The starting design is a 113-residue nanobody set against imidazoleglycerol-phosphate dehydratase, an enzyme of histidine biosynthesis, from an Actinomycetes bacterium. Every structure and outcome here comes from computer prediction, and none has been tested in the laboratory.

Target sequence: MDRTQTGVRVALAAQGSANVATGLTVLDHLVNELARSGGFKVALEVAPDSPDEAVAAAGNALGVAFRDRLAPPASGIGWALAPAAEALAAAALERDDDARLVTNVDFSGQRVGGLNTDVTSRFLRELAEAASLNLHVRLLEGTDPQHVLTAIFKAVGAALGQACRLAPPSEEEGT

Starting nanobody: QVQLQESGGGLVQAGGSLRLSCAASGNIRLLLFMGWYRQAPGKEREFVAAISFGGNAAYADSVKGRFTISRDNAKNTVYLQMNSLKPEDTAVYYCASIIGDYWGQGTQVTVSS

Predicted complex (target, then binder):
Amino acid sequence: MDRTQTGVRVALAAQGSANVATGLTVLDHLVNELARSGGFKVALEVAPDSPDEAVAAAGNALGVAFRDRLAPPASGIGWALAPAAEALAAAALERDDDARLVTNVDFSGQRVGGLNTDVTSRFLRELAEAASLNLHVRLLEGTDPQHVLTAIFKAVGAALGQACRLAPPSEEEGT
Amino acid sequence: QVQLQESGGGLVQAGGSLRLSCAASGNIRLLLFMGWYRQAPGKEREFVAAISFGGNAAYADSVKGRFTISRDNAKNTVYLQMNSLKPEDTAVYYCASIIGDYWGQGTQVTVSS
Repeated sequence: MDRTQTGVRVALAAQGSANVATGLTVLDHLVNELARSGGFKVALEVAPDSPDEAVAAAGNALGVAFRDRLAPPASGIGWALAPAAEALAAAALERDDDARLVTNVDFSGQRVGGLNTDVTSRFLRELAEAASLNLHVRLLEGTDPQHVLTAIFKAVGAALGQACRLAPPSEEEGT
Repeated sequence: QVQLQESGGGLVQAGGSLRLSCAASGNIRLLLFMGWYRQAPGKEREFVAAISFGGNAAYADSVKGRFTISRDNAKNTVYLQMNSLKPEDTAVYYCASIIGDYWGQGTQVTVSS
């Protein structure tokens, strides 16, 4: 009997969208925000026994899928600012075999709409490790925890969108 | 690994303008997001504006429409154009490397009534 059935697909898209089923409604929403801001069409389904297993499976699956999209000729580097209401977050990332999540955000703060915020930090760590990313997340402003998480996922999504695409050609070589 | 030097502060009357500059050097990865913060006497340091290497900018609500952040990536210099200044804008303004958590020494802005 299969332990975890994980279906994942990530494709570049002009309009981002996601069809996500992790069993964690807030995480599904956050992945959708990531997909929209990065211009990805994401399909993700996991069926694990617990929230921790669902988070790890989702992060790992998306990370593996993004790893393929980050490979050359994609630029492999991205950075973005993103707001959600009063919250403002910055994300920067690059391909790096020494994968990590570096952040000033205290994810040990408790609940956001029933979601343990520690769960979202675990998702981001699993994503970075599986995608071979040096991922940095900085919160610049924000008071409402749901707005903070939304801004973070939007910024990460936009940075991934940049990193998974070709660098724009230089139009002014002599400037 | 990053050095930041602010300039352009001074005394100005309410309604006036000032332009702050921040010369930055060091690891380019730490300069991807640059910002301005300020600290008024007796208050905690607060966010003013940030700009990405690509030119995307964000502002605190208290300065939107009055302040403009910009950068010249060839010179590694960040600017804060401050218009329609109010006495409540009086503070020491700090340039920051947001990813690296590096700060300049600050430049005083004083707005008289």

Residues are numbered sequentially along each chain, not by an antibody scheme. The nanobody lies across the target's β-strands. In CDR1, Arg29 forms a salt bridge with target Glu94, while Leu32 and Phe33 meet target Trp79, as does Phe53 of CDR2. Framework Phe47 and CDR2's Ala58 rest against target Leu88. In CDR3, Ile98 and Asp101 engage target Arg138, and Ile99 touches target Ala92 and His136.

Each step makes substitutions in the baseline, the most favorable nanobody up to that point, and is compared with it.

## Step 1: positions 29 and 53

What happens with phenylalanine in place of Arg29 and tyrosine in place of Phe53?

The pair is predicted to bind far better, and it becomes the baseline. Arg29 lay against target Ile77 and paired with Glu94. Phe29 gives up that salt bridge and settles against target Ala92, Leu93, Glu94 and His136, while Tyr53 keeps the existing contact with target Trp79. Covering this patch with a ring may be worth more than an ion pair that competes with water, but the two substitutions arrive together and neither can take sole credit.

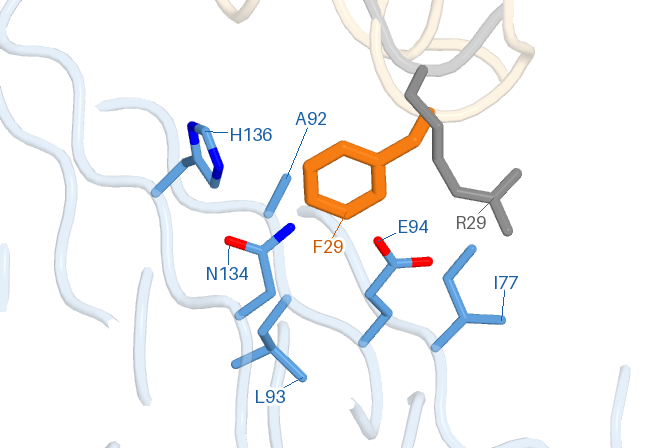
Phenylalanine in place of Arg29 near target Ala92, Leu93, Glu94 and His136, with the old side chain gray, the new one orange and target residues blue. These views use one predicted model apiece and draw its polar contacts as dashes; some don't hold up in repeat predictions, and the text doesn't count them.

## Step 2: positions 52 and 54

How does the nanobody fare with threonine in place of Ser52 and aspartate in place of Gly54?

These substitutions are expected to enhance affinity, and both are carried forward. Ser52 only grazed target Trp79 and Leu81, whereas Thr52, with its extra methyl group, rests against both. Gly54 hardly reached Trp79, but Asp54 lies against it and forms a hydrogen bond to it. CDR2 seems to fit more closely around the tryptophan, though each substitution's share is unknown.

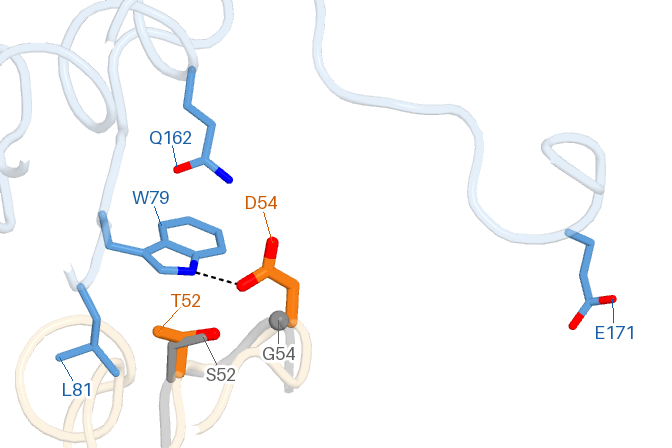
Threonine in place of Ser52 and aspartate in place of Gly54, with target Trp79 and Leu81.

## Step 3: position 29

What is the effect of serine in place of Phe29?

It is predicted to be strongly deleterious, so Phe29 stays. The ring covered target Ala92, Leu93, Glu94 and His136, but serine makes no lasting contact with the target. Elsewhere, the nanobody's Asp101 loses its close packing against target Arg138. A small polar side chain apparently leaves the patch bare, and this lone substitution supports an important role for the ring.

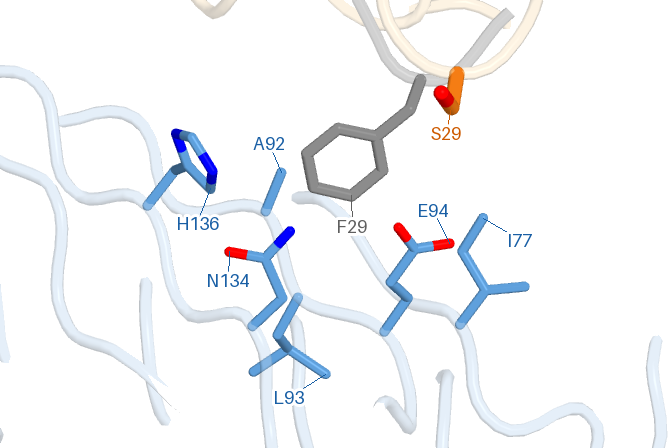
Serine in place of Phe29, with target Ala92, Leu93, Glu94 and His136.

## Step 4: positions 52 and 56

What follows from glycine in place of Thr52 and arginine in place of Asn56?

This variant is predicted to bind worse and is set aside. Thr52 rested against target Trp79 and Leu81, while glycine merely brushes Trp79. Arg56, like the asparagine before it, scarcely reaches Leu81. In CDR1, Phe29 gains contact with target Asn134 and Phe33 loses target Ala91. Lost packing at position 52 is a plausible cause, although the arginine may also contribute.

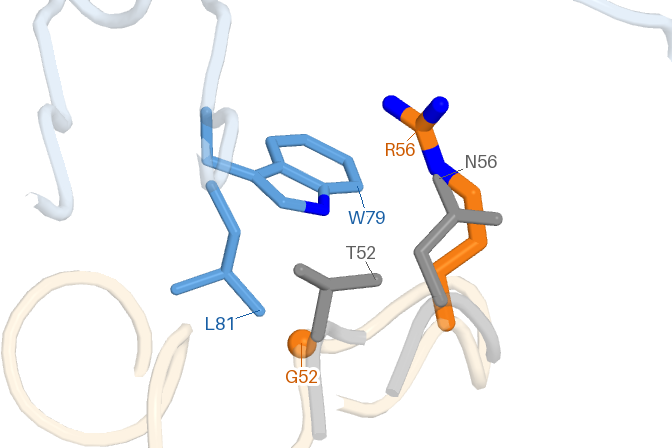
Glycine in place of Thr52 and arginine in place of Asn56, with target Trp79 and Leu81.

## Step 5: position 53

How does serine in place of Tyr53 compare with the baseline?

It is expected to reduce affinity, and the tyrosine is kept. Tyr53 lay against target Trp79, and serine exchanges that packing for a hydrogen bond to the same residue. The new bond probably cannot repay the loss of a broad aromatic surface.

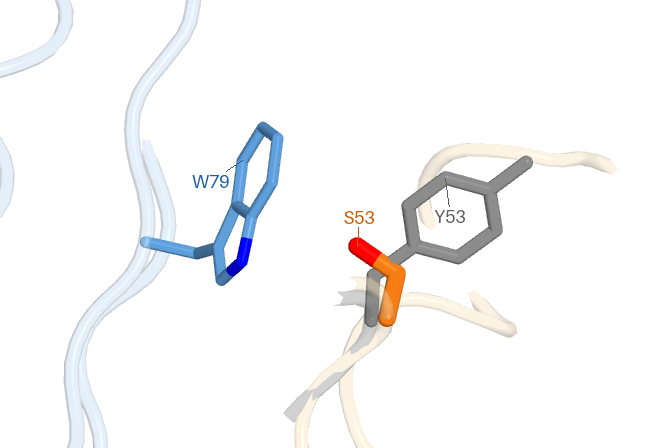
Serine in place of Tyr53, beside target Trp79.

## Step 6: positions 33 and 98

What comes of leucine in place of Phe33 and threonine in place of Ile98?

The combination is predicted to be neutral, leaving the baseline unchanged. Leu33 retains target Trp79, Leu81 and Ala90 but lets go of Ala80, Ala91 and Ala92. Thr98 keeps the backbone hydrogen bond to target Arg138 and the contact with Leu140, but no longer lies against the arginine.

Meanwhile, the nanobody's Leu32 reaches target Ile77, its Ala50 meets target Leu81, and its Ile99 gains a backbone hydrogen bond to target His136. Gains and losses may cancel, so neither substitution is shown to be neutral alone.

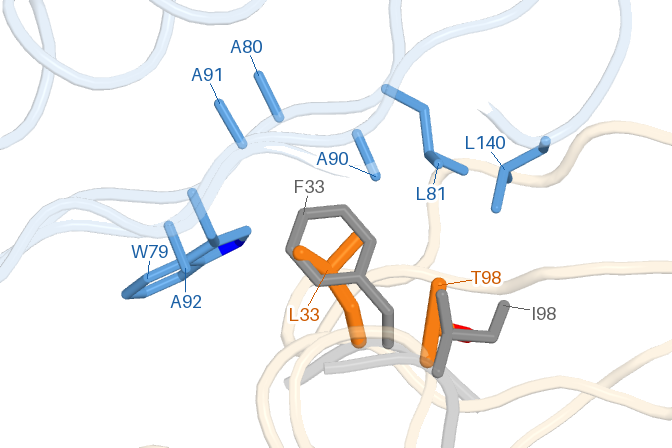
Leucine in place of Phe33 and threonine in place of Ile98, with target Trp79, Leu81, Ala90 and Leu140.

## Step 7: position 33

What does tyrosine in place of Phe33 do?

It is predicted to bind far worse and is not adopted. Phe33 sat on a largely nonpolar surface formed by target Trp79, Ala80, Leu81 and Ala90 through Ala92. The tyrosine variant cannot be placed reliably on the target, so its contacts are unknown. One inference is that the site offers the added hydroxyl neither room nor a hydrogen-bonding partner.

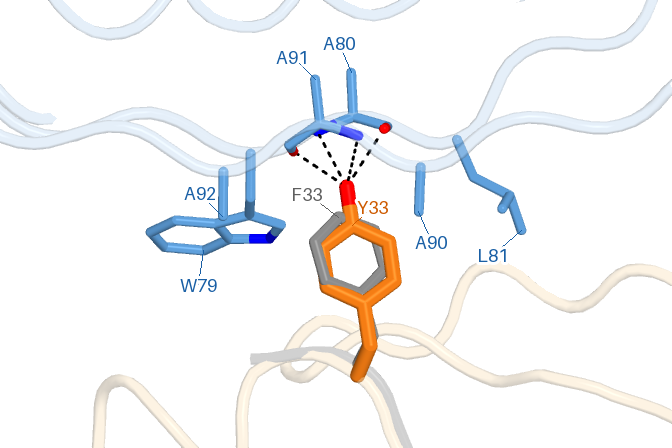
Tyrosine in place of Phe33, with target Trp79, Ala80, Leu81 and Ala90 through Ala92.

## Step 8: position 53

What is the result of aspartate in place of Tyr53?

A large reduction in affinity is expected, and Tyr53 remains. Aspartate still touches target Trp79, so the contacts alone do not explain the drop. Like serine, it lacks a ring. It also puts a negative charge beside the nanobody's own Asp54, which might add to the cost.

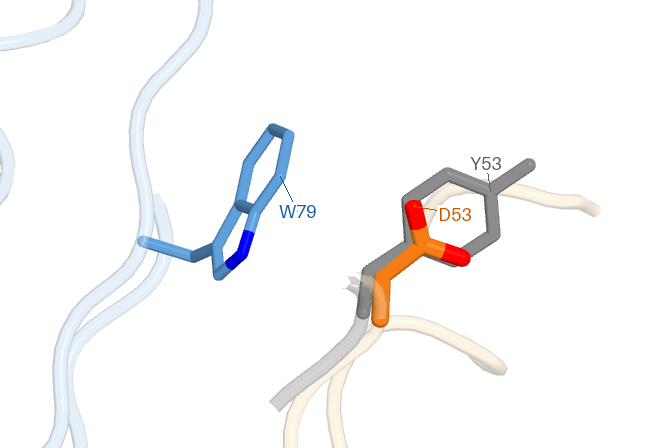
Aspartate in place of Tyr53, beside target Trp79.

## Step 9: position 32

How does the design respond to tryptophan in place of Leu32?

The substitution is predicted to be strongly deleterious, so the baseline keeps its leucine. Both side chains rest against target Trp79, and the contacts reveal no clear cause. The bulky double ring finds no new partner and may be hard to accommodate here.

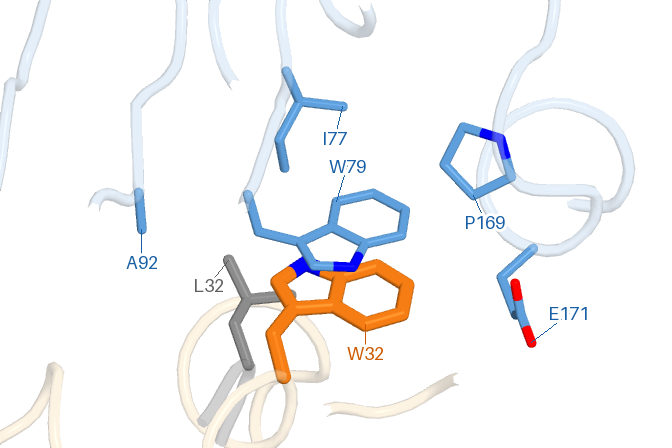
Tryptophan in place of Leu32, with target Ile77, Trp79 and Ala92.

## Step 10: positions 99 and 101

What happens with phenylalanine in place of Ile99 and glutamate in place of Asp101?

The pair is predicted to bind much worse and is dropped. Ile99 touched target Ala92 and His136, and Phe99 adds Ala90, Ala91, Val137 and Arg138. Glu101 preserves both the packing and the salt bridge with target Arg138. Wider contact therefore need not mean a better fit. The ring may crowd the strands, or the longer acid may strain CDR3, but this step cannot tell which.

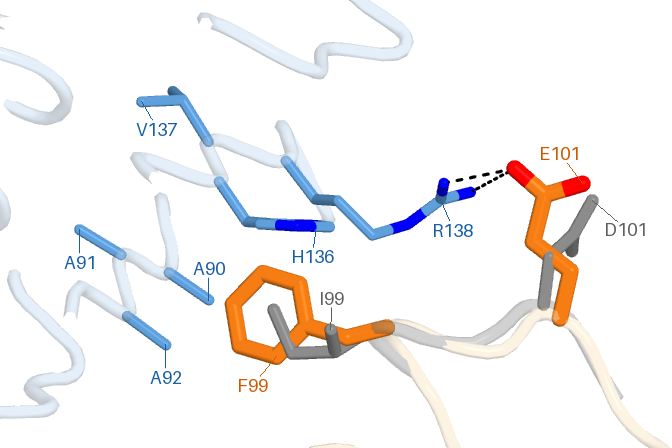
Phenylalanine in place of Ile99 and glutamate in place of Asp101, with target Ala90 through Ala92 and His136 through Arg138.

## Step 11: positions 52 and 98

How do histidine in place of Thr52 and tyrosine in place of Ile98 fare?

Together they are expected to reduce affinity sharply, and neither is retained. In the baseline, Thr52 meets target Trp79 and Leu81, and Ile98 meets target Arg138 and Leu140. The variant has no dependable binding arrangement to inspect. Both substitutions put rings where compact branched side chains sat, so crowding at either site is possible.

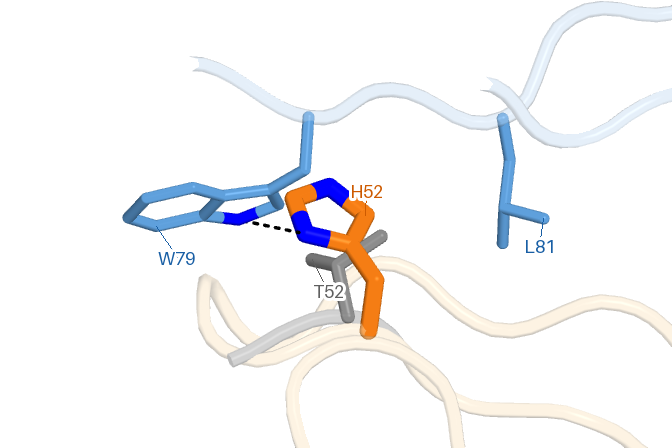
Histidine in place of Thr52, with target Trp79 and Leu81.

## Step 12: position 33

What is the effect of isoleucine in place of Phe33?

It is predicted to be beneficial, and Ile33 joins the baseline. It holds target Trp79, Leu81 and Ala90 while releasing Ala80, Ala91 and Ala92. The nanobody's Leu32 now reaches target Ile77, and its Ala50 meets target Leu81. A smaller nonpolar side chain seems to let its neighbors settle closer. Leucine showed these same contacts in step 6, where the neutral prediction could reflect either its different shape or the accompanying Thr98.

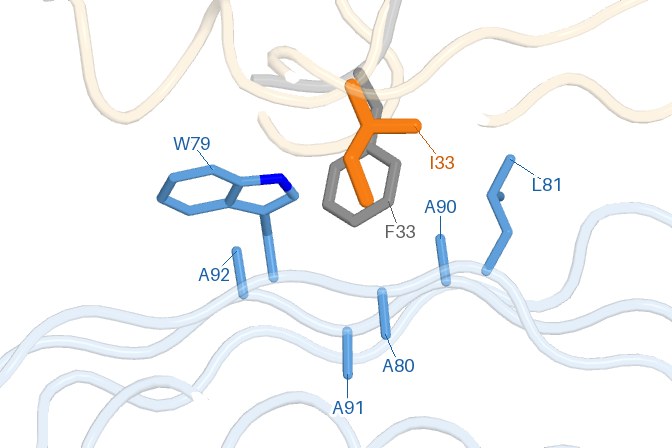
Isoleucine in place of Phe33, with target Trp79, Ala80, Leu81 and Ala90 through Ala92.

## Step 13: positions 29 and 99

What follows from leucine in place of Phe29 and lysine in place of Ile99?

This variant is predicted to bind far worse, so the baseline stands. Phe29 and Ile99 both touched target Ala92 and His136, but the variant's position on the target is too uncertain to assign contacts. Removing the ring and introducing a charge may each disturb this shared patch, and their effects cannot be separated.

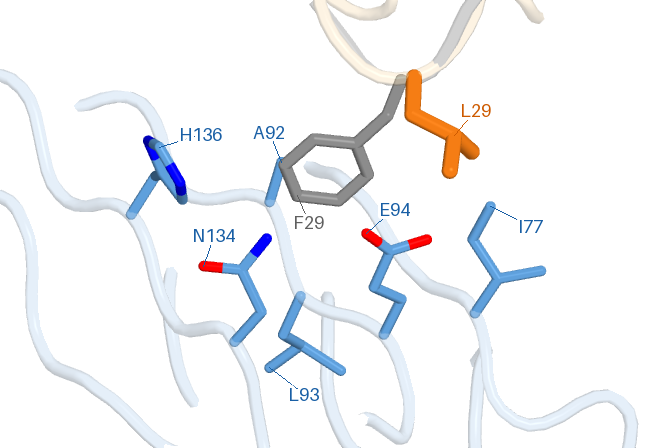
Leucine in place of Phe29, laid onto the baseline's pose, with target Ala92, Leu93, Glu94 and His136.

## Step 14: positions 50 and 99

What comes of valine in place of Ala50 and leucine in place of Ile99?

Affinity is expected to stay about the same, and the pair is not carried forward. Val50 keeps target Leu81 and adds Leu140. Leu99 keeps target Ala92 but loses His136, and the nanobody's Ile33 loses target Leu81. These modest nonpolar changes appear to redistribute the packing without improving it.

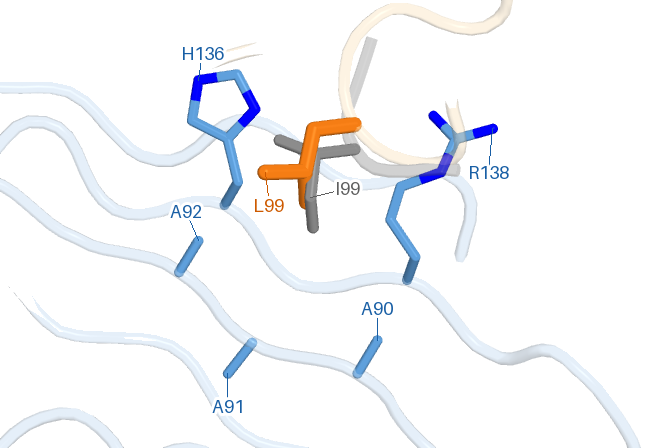
Leucine in place of Ile99, with target Ala90 through Ala92, His136 and Arg138.

## Step 15: position 32

How does tyrosine in place of Leu32 compare?

It is predicted to be neutral, and Leu32 stays. Tyrosine lies against target Ile77 and Trp79, just as leucine does. A single ring seems acceptable where tryptophan's double ring was not, although the tryptophan was tried with Phe33 beside it.

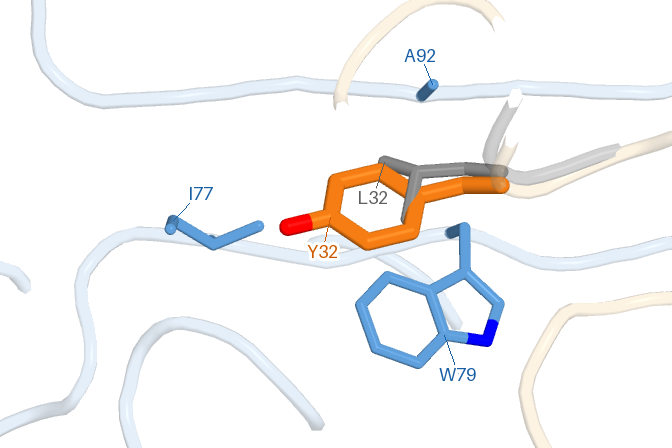
Tyrosine in place of Leu32, with target Ile77, Trp79 and Ala92.

## Step 16: positions 32 and 54

What happens with methionine in place of Leu32 and proline in place of Asp54?

The pair is predicted to bind worse and is left behind. Met32 keeps target Trp79 but loses Ile77, which the nanobody's Phe29 now touches. Pro54 still rests against Trp79 but lacks the hydrogen bond that Asp54 made. Either loss could matter, as could proline's restriction of the CDR2 backbone.

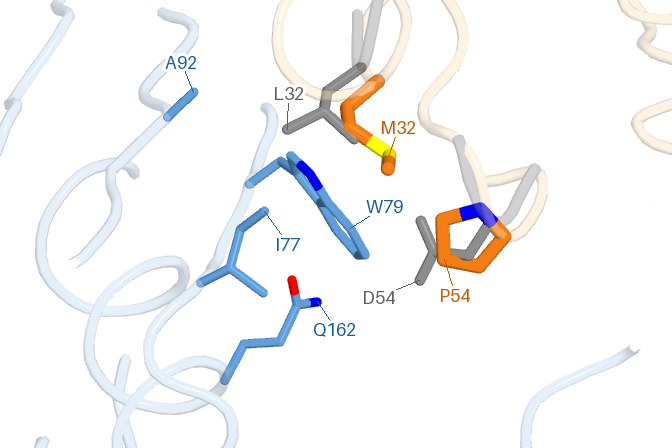
Methionine in place of Leu32 and proline in place of Asp54, with target Ile77 and Trp79.

## The resulting design

The best design overall comes from step 12. It differs from the start at Phe29, Ile33, Thr52, Tyr53 and Asp54. Its interface is modelled with confidence, and it is predicted to bind far better than the starting nanobody.

Final nanobody: QVQLQESGGGLVQAGGSLRLSCAASGNIFLLLIMGWYRQAPGKEREFVAAITYDGNAAYADSVKGRFTISRDNAKNTVYLQMNSLKPEDTAVYYCASIIGDYWGQGTQVTVSS

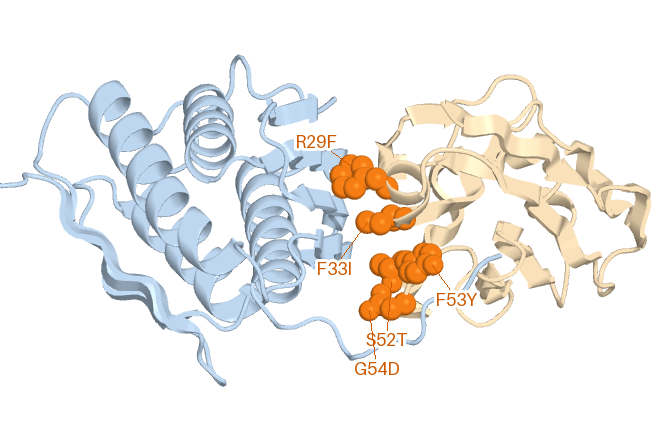
The whole final complex, with the target pale blue, the nanobody pale orange and side chains that differ from the start shown as orange spheres.

## What this target wants

The predictions favor a close, largely nonpolar fit around target Trp79 and Leu81. On the nanobody, that means isoleucine at 33, leucine or tyrosine at 32, and an aromatic ring at 53. Threonine at 52 and a hydrogen-bonding aspartate at 54 are favored as a pair.

They also favor phenylalanine at 29, covering target Ala92 through Glu94 and His136, with an aliphatic residue such as Ile99 sharing that patch. The nanobody's Ile98 supplies packing against target Leu140 and a backbone hydrogen bond to target Arg138. Its Phe47 and Ala58 cover target Leu88, though neither was varied.

The predictions argue against serine at 29, serine or aspartate at 53, tryptophan at 32 and tyrosine at 33. Rings at 52, 98 or 99, glycine at 52, proline at 54 and lysine at 99 also call for caution, though each was tried only alongside another substitution. Throughout, a side chain that fits its site appears to matter more than one that simply touches more of the target.